User: The target is a MerR family transcriptional regulator from the Terrabacteria group.

Target sequence: MGLFNKGEDVPRYVISVAARLVGTTPHKLRAYERAGLISPARTEGNIRLYSDRDIQRLRRINALTQRGVNLAGVKLILEMEEKRGGR

Starting antibody Fv, numbered sequentially along each chain: VH: EVQLQQSGPELVKPGASVKVSCKASGYISDYAFIYWVKQNHGESLEWIAYIIVYNGRTFYNQKFQGKATVTLDKSSSTAFMHLNSLTSEDSAVYYCAREEGAQQFWGQGTLVTVSA VL: QAVVTQESALTTSPGETVTLTCRSSTGADITGQGPNWVQEKPDHLFSGLIGVTSSRAPGVPARFSGSLTGDKAVLTITGAQTEDEAIYFCALGYSIHMVFGGGTKLTVL

The predicted pose of the binder on its target:
């Protein structure tokens, strides 16, 4: 959208690089996507590309799972945090 | 605004147990974490345990496994921490804290003094 | 066990910008769990300031900001006030673990 012309929304990282930046595995990133927690951009060849904003969100998702929250709970918490941020 | 009210100070003998309560003035949301923290003489802080309200799971600092047991009664909006087999090293101020997103609400602390 | 290091004491003056830092000895990944900053005022009065790295709690003055710089969590007070004199603790986490720093005593003269 025109509301995110900042470079942090530019798709940049393939899944293997994104997993390294997050500190997890590509398998986990795909599981997060299947759970509806993240929606990376896709190339014409259907290759996932993650932005810097996606990496920050994935780091938060990953940290919550490490604290013992299942993926349904992660979704609940992220929705609450986003409402309070008002953005 | 959410307030956390803890039970009053405890003066006990070695070998006794105490149960500290922490009552929220309002509703505890399912996406909160309830923490317990020990503040020692030197003002250092150690986390003891936390409970995830959403699923009731508890996690303990290994240093406090066997010493502390934490529970939550959602119907009364009250968290509890039970400390057993007290020694003088357990003398400290104990806090409950509620983490909800980026917000943290702290109780006023409960002084526990273990004296022969 | 990880050790979290903070400055033991800092002195500033009203209107000055002061920066408090917080680092884990093990280099544990602190970016995803987001460092927390809490303020202790006299009589053991603890207040949450910043959670999830940079998010101010409601009612916390805008002069408080949190960030990450490399492997350090940073609390910046832009234009310190006399009421900001307090002890500031950071908490860093990885997995289920949370470790508090030793606290920084900020004096505002």
């Amino acid at each position: 959208m025109g509301l995110f012309n900042k470079g942090e929304d530019v798709p940049r990282y393939v899944i293997s690089v994104a997993a390294r930046l997050v500190g997890t595995t590509p398998h986990k990133l795909r599981a997060y996507e299947r759970a509806g927690l993240i929606s990376p951009a896709r190339t014409e060849g259907n290759i996932r590309l993650y932005s810097d904003r996606d990496i920050q969100r994935l780091r938060r998702i990953n940290a919550l799972t490490q604290r013992g929250v299942n993926l349904a709970g992660v979704k609940l918490i992220l929705e609450m945090e986003e409402k309070r941020g008002g953005r | 605004e959410v307030q956390l009210q803890q039970s009053g100070p405890e003066l006990v003998k070695p070998g006794a147990s105490v149960k500290v309560s922490c009552k929220a003035s309002g509703y505890i949301s399912d996406y909160a974490f309830i923490y317990w923290v020990k503040q020692n003489h030197g003002e250092s802080l150690e986390w003891i345990a936390y409970i995830i309200v959403y699923n009731g799971r508890t996690f303990y600092n290994q240093k406090f496994q066997g010493k502390a047991t934490v529970t939550l009664d959602k119907s009364s909006s009250t968290a509890f921490m039970h400390l057993n087999s007290l020694t003088s090293e357990d003398s400290a101020v104990y806090y409950c804290a509620r983490e909800e997103g980026a917000q943290q609400f702290w109780g006023q602390g409960t002084l526990v003094t273990v004296s022969a | 066990q990880a050790v979290v290091t903070q400055e033991s004491a800092l002195t500033t003056s009203p209107g000055e910008t002061v920066t408090l830092t917080c680092r884990s000895s093990t280099g544990a990944d602190i970016t995803g769990q987001g460092p927390n900053w809490v303020q202790e005022k006299p009589d053991h009065l603890f207040s949450g300031l910043i959670g999830v790295t940079s998010s101010r709690a409601p009612g916390v003055p805008a002069r408080f900001s949190g960030s990450l710089t490399g492997d350090k969590a940073v609390l910046t007070i832009t234009g310190a006030q006399t009421e900001d004199e307090a002890i500031y603790f950071c908490a860093l986490g990885y997995s289920i673990h949370m470790v508090f720093g030793g606290g920084t005593k900020l004096t505002v003269l």

All structures and changes in binding discussed here are computed predictions, not measurements.

If heavy-chain Tyr54Gly/Gly101Tyr were the only difference from the starting design, our template, would binding remain the same?

Expert: Yes, it is predicted to stay about the same. Position 54 gives up its contact with target Gly73, which heavy-chain Tyr31 now reaches. The new Tyr101 lies against target Ile77 and Met80, where glycine only grazed Glu81, but heavy-chain Glu100 loses its salt bridge to target Arg84. Gains and losses may cancel, and the template stays.

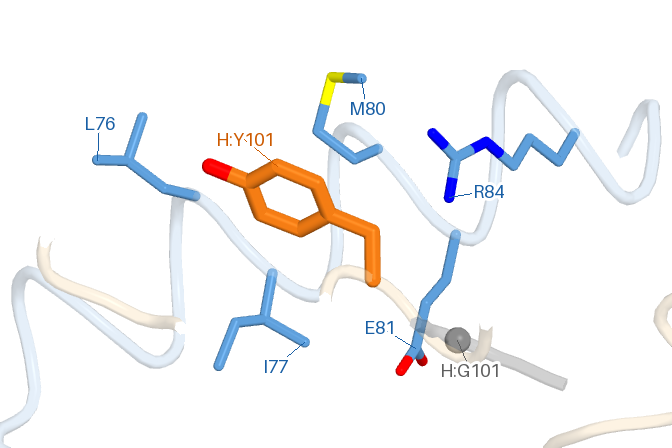
Heavy-chain Gly101Tyr near target Ile77, Met80 and Glu81, with the old side chain gray, the new one orange and target residues blue. Each close-up shows one of several predicted models, with close polar atoms joined by dashes; the description keeps to bonds found in a majority of the models.

User: What is the net effect of heavy-chain Ile52Gly/Glu99Asp?

Expert: A large predicted loss, with no reliable placement on the target. In the template, Ile52 covers target Gly68 and Glu99 forms a salt bridge with target Arg67. Glycine removes that cover and aspartate shortens the acid's reach, so either could be responsible.

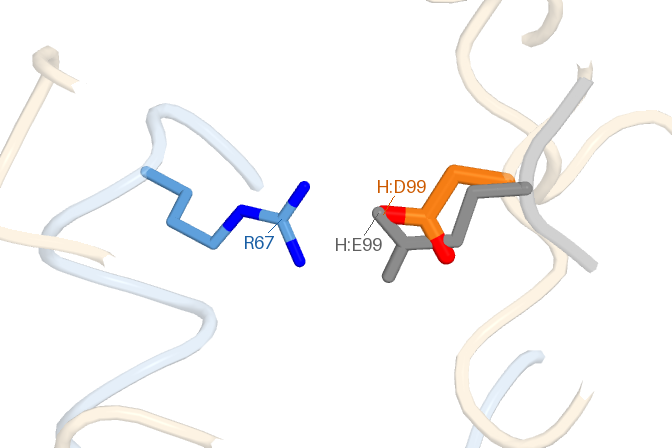
Heavy-chain Glu99Asp, overlaid on the template's pose, beside target Arg67.

User: Would binding suffer with heavy-chain Arg57Gln and light-chain Asp29Val?

Expert: No, it is expected to hold roughly steady. Arg57 hydrogen-bonds to the backbone of target Gly68, which glutamine only brushes, so that bond seems dispensable. Neither residue at light-chain 29 makes lasting contact. The template is unchanged.

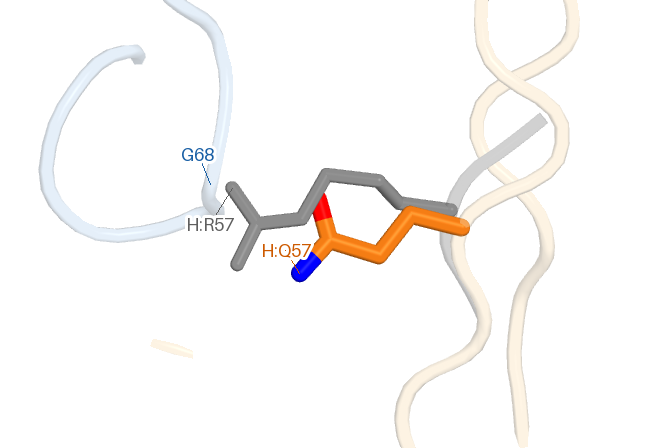
Heavy-chain Arg57Gln beside target Gly68.

User: With light-chain Gly93Trp alone, would binding remain the same?

Expert: Yes, approximately, in the prediction. Glycine makes no stable contact, whereas tryptophan rests against target Arg67. Meanwhile heavy-chain Gln103 loses its hydrogen bond to target Arg84, perhaps offsetting the gain. The mutation is not kept.

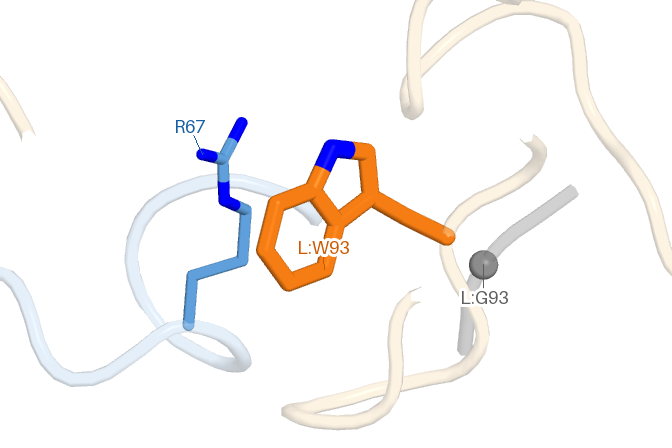
Light-chain Gly93Trp beside target Arg67.

User: What is the net effect of heavy-chain Phe33Pro?

Expert: A large computed loss, leaving no dependable pose. Phe33, in CDR-H1, sits against target Arg67 and Val69. Proline removes the aromatic ring and constrains the backbone, probably disrupting a central contact.

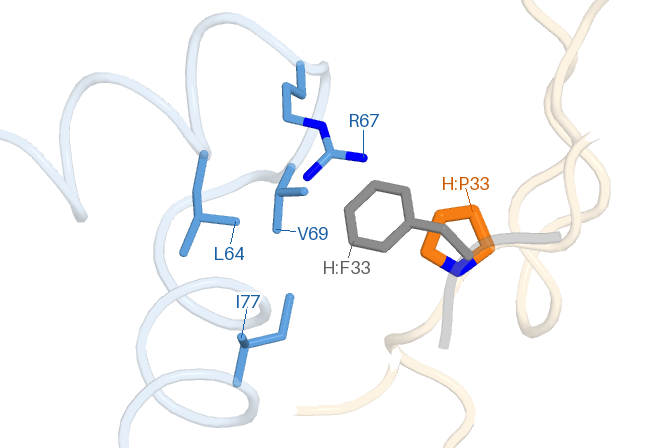
Heavy-chain Phe33Pro, overlaid on the template's pose, near target Arg67 and Val69.

User: Would heavy-chain Ala102Gly with light-chain Ser54Gly hurt binding?

Expert: No, predicted binding improves, and this candidate becomes the template. Neither original residue holds the target, and of the glycines only Gly102 skims it, at Arg60 and Glu81. However, heavy-chain Phe33 now reaches target Leu64, and heavy-chain Glu99 adds a salt bridge to Arg60. The Gln103 bond to Arg84 and light-chain Gln33's contact with Arg67 disappear. Smaller, more flexible residues may let the loops settle better.

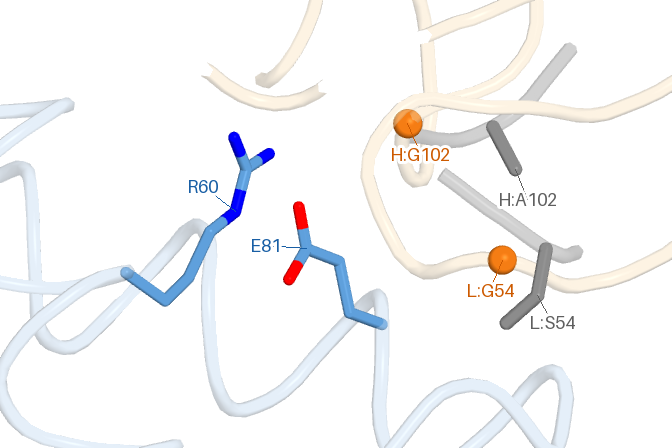
Heavy-chain Ala102Gly and light-chain Ser54Gly, with target Arg60 and Glu81.

User: If heavy-chain Phe59Leu were the only change to this template, would binding remain the same?

Expert: No, it is predicted to fall sharply. Phe59, in CDR-H2, lies over target Arg67 and Gly68, while leucine merely grazes Arg67. A new contact between light-chain Ile96 and target Gln66 does not compensate. A flat ring probably fits this stretch better than a branched side chain.

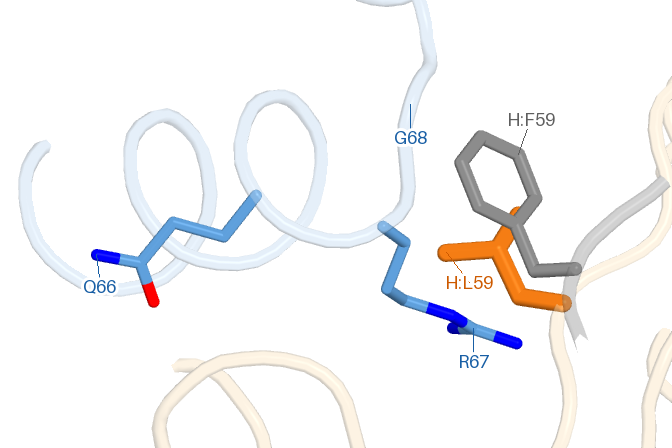
Heavy-chain Phe59Leu near target Gln66, Arg67 and Gly68.

User: What is the net effect of heavy-chain Tyr35Gly with light-chain Gly32Pro?

Expert: A large modelled loss, with no trustworthy pose. Tyr35 hydrogen-bonds to target Arg67, and Gly32 lightly touches target Arg59. Removing the tyrosine could leave a cavity, while proline could distort CDR-L1. The two effects cannot be separated.

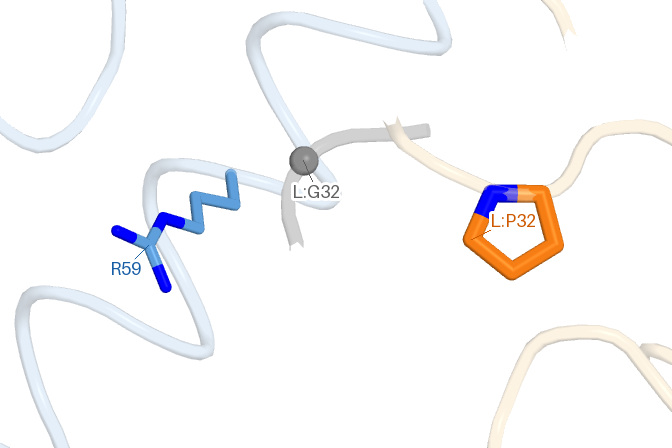
Light-chain Gly32Pro, overlaid on the template's pose, beside target Arg59.

User: Would binding suffer with heavy-chain Tyr35Gln and light-chain Thr31Phe?

Expert: No, the prediction is about level, and the template stays. Hydrogen bonds from Tyr35 to target Arg67 and from Thr31 to target Arg59 both fade to glancing contacts. The Phe33 contact with Leu64 and the Glu99 bridge to Arg60 also go. These losses do not explain the outcome, but suggest that Tyr35's bond is not essential.

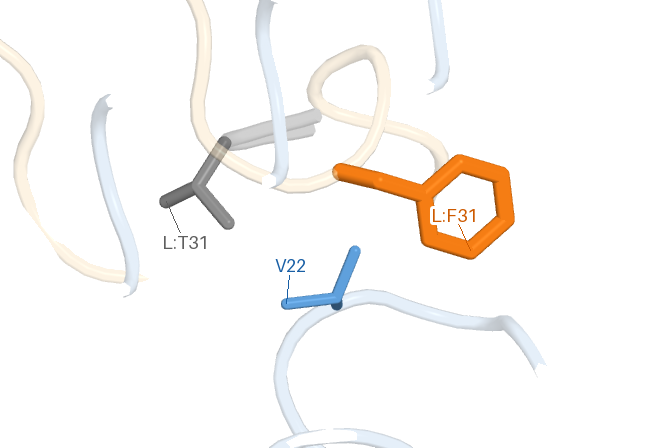
Light-chain Thr31Phe near target Val22, with the old binder overlaid on the new pose.

User: Would heavy-chain Tyr35Trp/Ile52Val leave binding the same?

Expert: No, it is expected to decrease. Trp35 has no lasting target contact, and Val52 only brushes target Arg67, Gly68 and Val69, where isoleucine sat firmly on Gly68. Heavy-chain Asn55 gains a hydrogen bond to the Gly68 backbone, but Glu99 loses Arg60. Tryptophan's bulk or valine's shorter reach may be the cause.

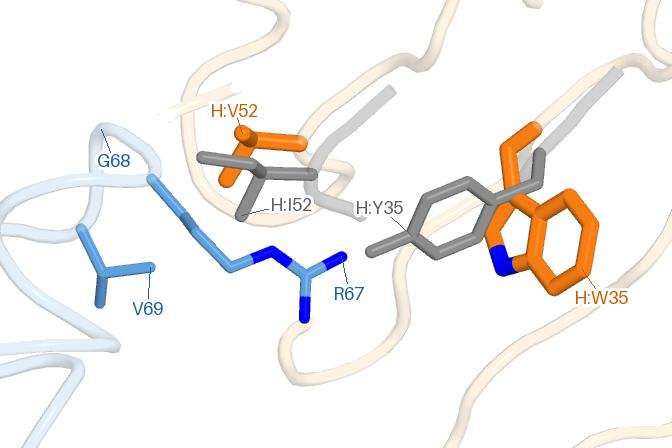
Heavy-chain Tyr35Trp/Ile52Val near target Arg67, Gly68 and Val69.

User: What is the net effect of heavy-chain Gly102Lys?

Expert: A net loss in predicted binding. Lysine lies against target Glu81, and light-chain Gln33 gains contact with target Ala63, but the Glu99 bridge to Arg60 breaks. The glycine sits close to Arg60, so a long, positive side chain may crowd or repel that arginine.

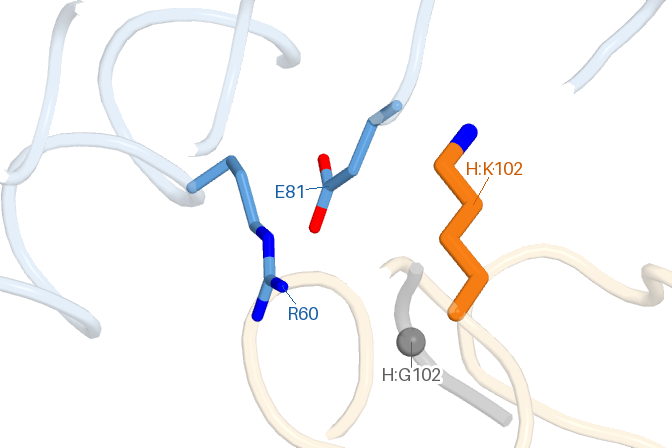
Heavy-chain Gly102Lys with target Arg60 and Glu81.

User: Would binding suffer with heavy-chain Tyr31Asn/Phe33Trp?

Expert: Yes, severely in the prediction, which finds no convincing pose. In the template, Tyr31 covers target Leu76, Ile77 and Met80, and Phe33 nestles among Leu64, Arg67, Val69 and Ile77. Asparagine may be too small and polar for the first patch, and tryptophan too large for the second.

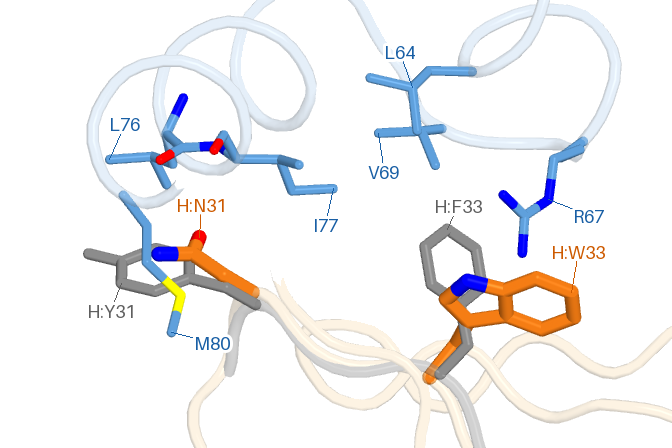
Heavy-chain Tyr31Asn/Phe33Trp, overlaid on the template's pose, near target Leu64, Val69, Leu76, Ile77 and Met80.

User: With heavy-chain Phe33Trp and light-chain Ser95Thr, would binding remain the same?

Expert: No, computed binding drops steeply, again without a reliable pose. Ser95 only skims target Gln66 and Arg67, and threonine is a modest change. The shared Phe33Trp is therefore the likelier cause, though it is never tried alone.

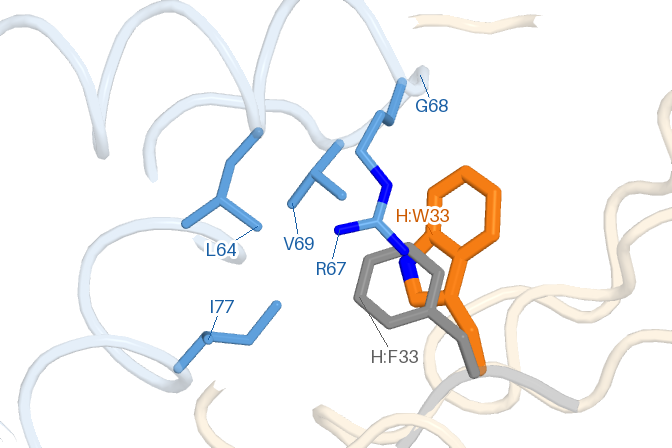
Heavy-chain Phe33Trp, overlaid on the template's pose, among target Leu64, Arg67, Val69 and Ile77.

User: What is the net effect of light-chain Gly93Trp on the current template?

Expert: A predicted net gain, making this the new template. Tryptophan again meets target Arg67, where glycine offers nothing, and an aromatic face suits arginine's flat, charged end. Light-chain Asp29 also gains a salt bridge to target Arg59 and light-chain Thr31 reaches Gln56, though heavy-chain Tyr31 loses Ile77. This mutation was neutral earlier, so its benefit appears to depend on one or both glycines introduced since.

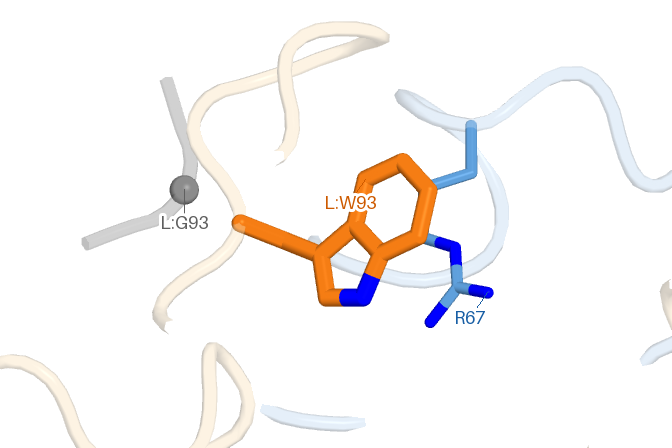
Light-chain Gly93Trp with target Arg67.

User: Would binding suffer with heavy-chain Tyr31His/Tyr54Phe?

Expert: No, it is predicted to improve, and both mutations are kept. His31 retains target Leu76 and Met80 and recovers Ile77. Tyr54 touches target Val69, Asn70 and Gly73 and hydrogen-bonds to Asn70. Phenylalanine gives up that bonding and lies along Asn70, Ala72, Gly73 and Leu76. Better ring fit on this largely nonpolar helix may explain the gain, although neither mutation is isolated.

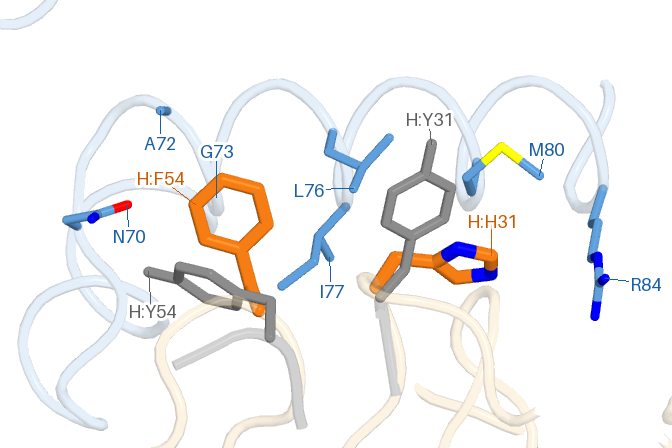
Heavy-chain Tyr31His/Tyr54Phe near target Asn70, Ala72, Gly73, Leu76, Ile77 and Met80.

User: Which design is best overall?

Expert: That last candidate, which is predicted to bind far better than the start and has a confidently modelled interface. It carries heavy-chain Tyr31His/Tyr54Phe/Ala102Gly and light-chain Ser54Gly/Gly93Trp.

Final sequence: VH: EVQLQQSGPELVKPGASVKVSCKASGYISDHAFIYWVKQNHGESLEWIAYIIVFNGRTFYNQKFQGKATVTLDKSSSTAFMHLNSLTSEDSAVYYCAREEGGQQFWGQGTLVTVSA VL: QAVVTQESALTTSPGETVTLTCRSSTGADITGQGPNWVQEKPDHLFSGLIGVTGSRAPGVPARFSGSLTGDKAVLTITGAQTEDEAIYFCALWYSIHMVFGGGTKLTVL

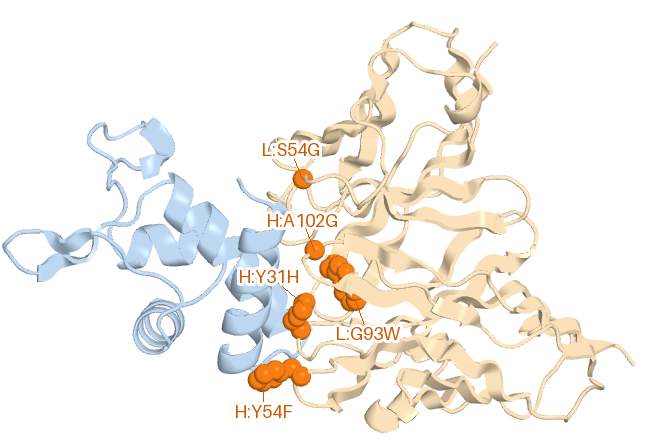
The final complex, with the target pale blue, the binder pale orange and side chains that differ from the start as orange spheres.

User: What does this target want from a binder?

Expert: The predictions favor surrounding target Arg67 and the adjoining Gly68 and Val69. Heavy-chain Phe33 and Phe59 and light-chain Trp93 supply aromatic rings, heavy-chain Ile52 adds nonpolar cover, and heavy-chain Glu99 pairs with both Arg67 and Arg60. Rings at heavy-chain 31 and 54 suit the helix from Ala72 to Met80. Acids at light-chain 29 and heavy-chain 100 meet target Arg59 and Arg84, while glycines at heavy-chain 102 and light-chain 54 are favored as a pair.

On the heavy chain, the predictions argue against proline or tryptophan at 33, leucine at 59 and lysine at 102. Shortening heavy-chain 52 or 99, placing asparagine at heavy-chain 31, glycine or tryptophan at heavy-chain 35, or proline at light-chain 32 also looks risky, although each appears only alongside another mutation.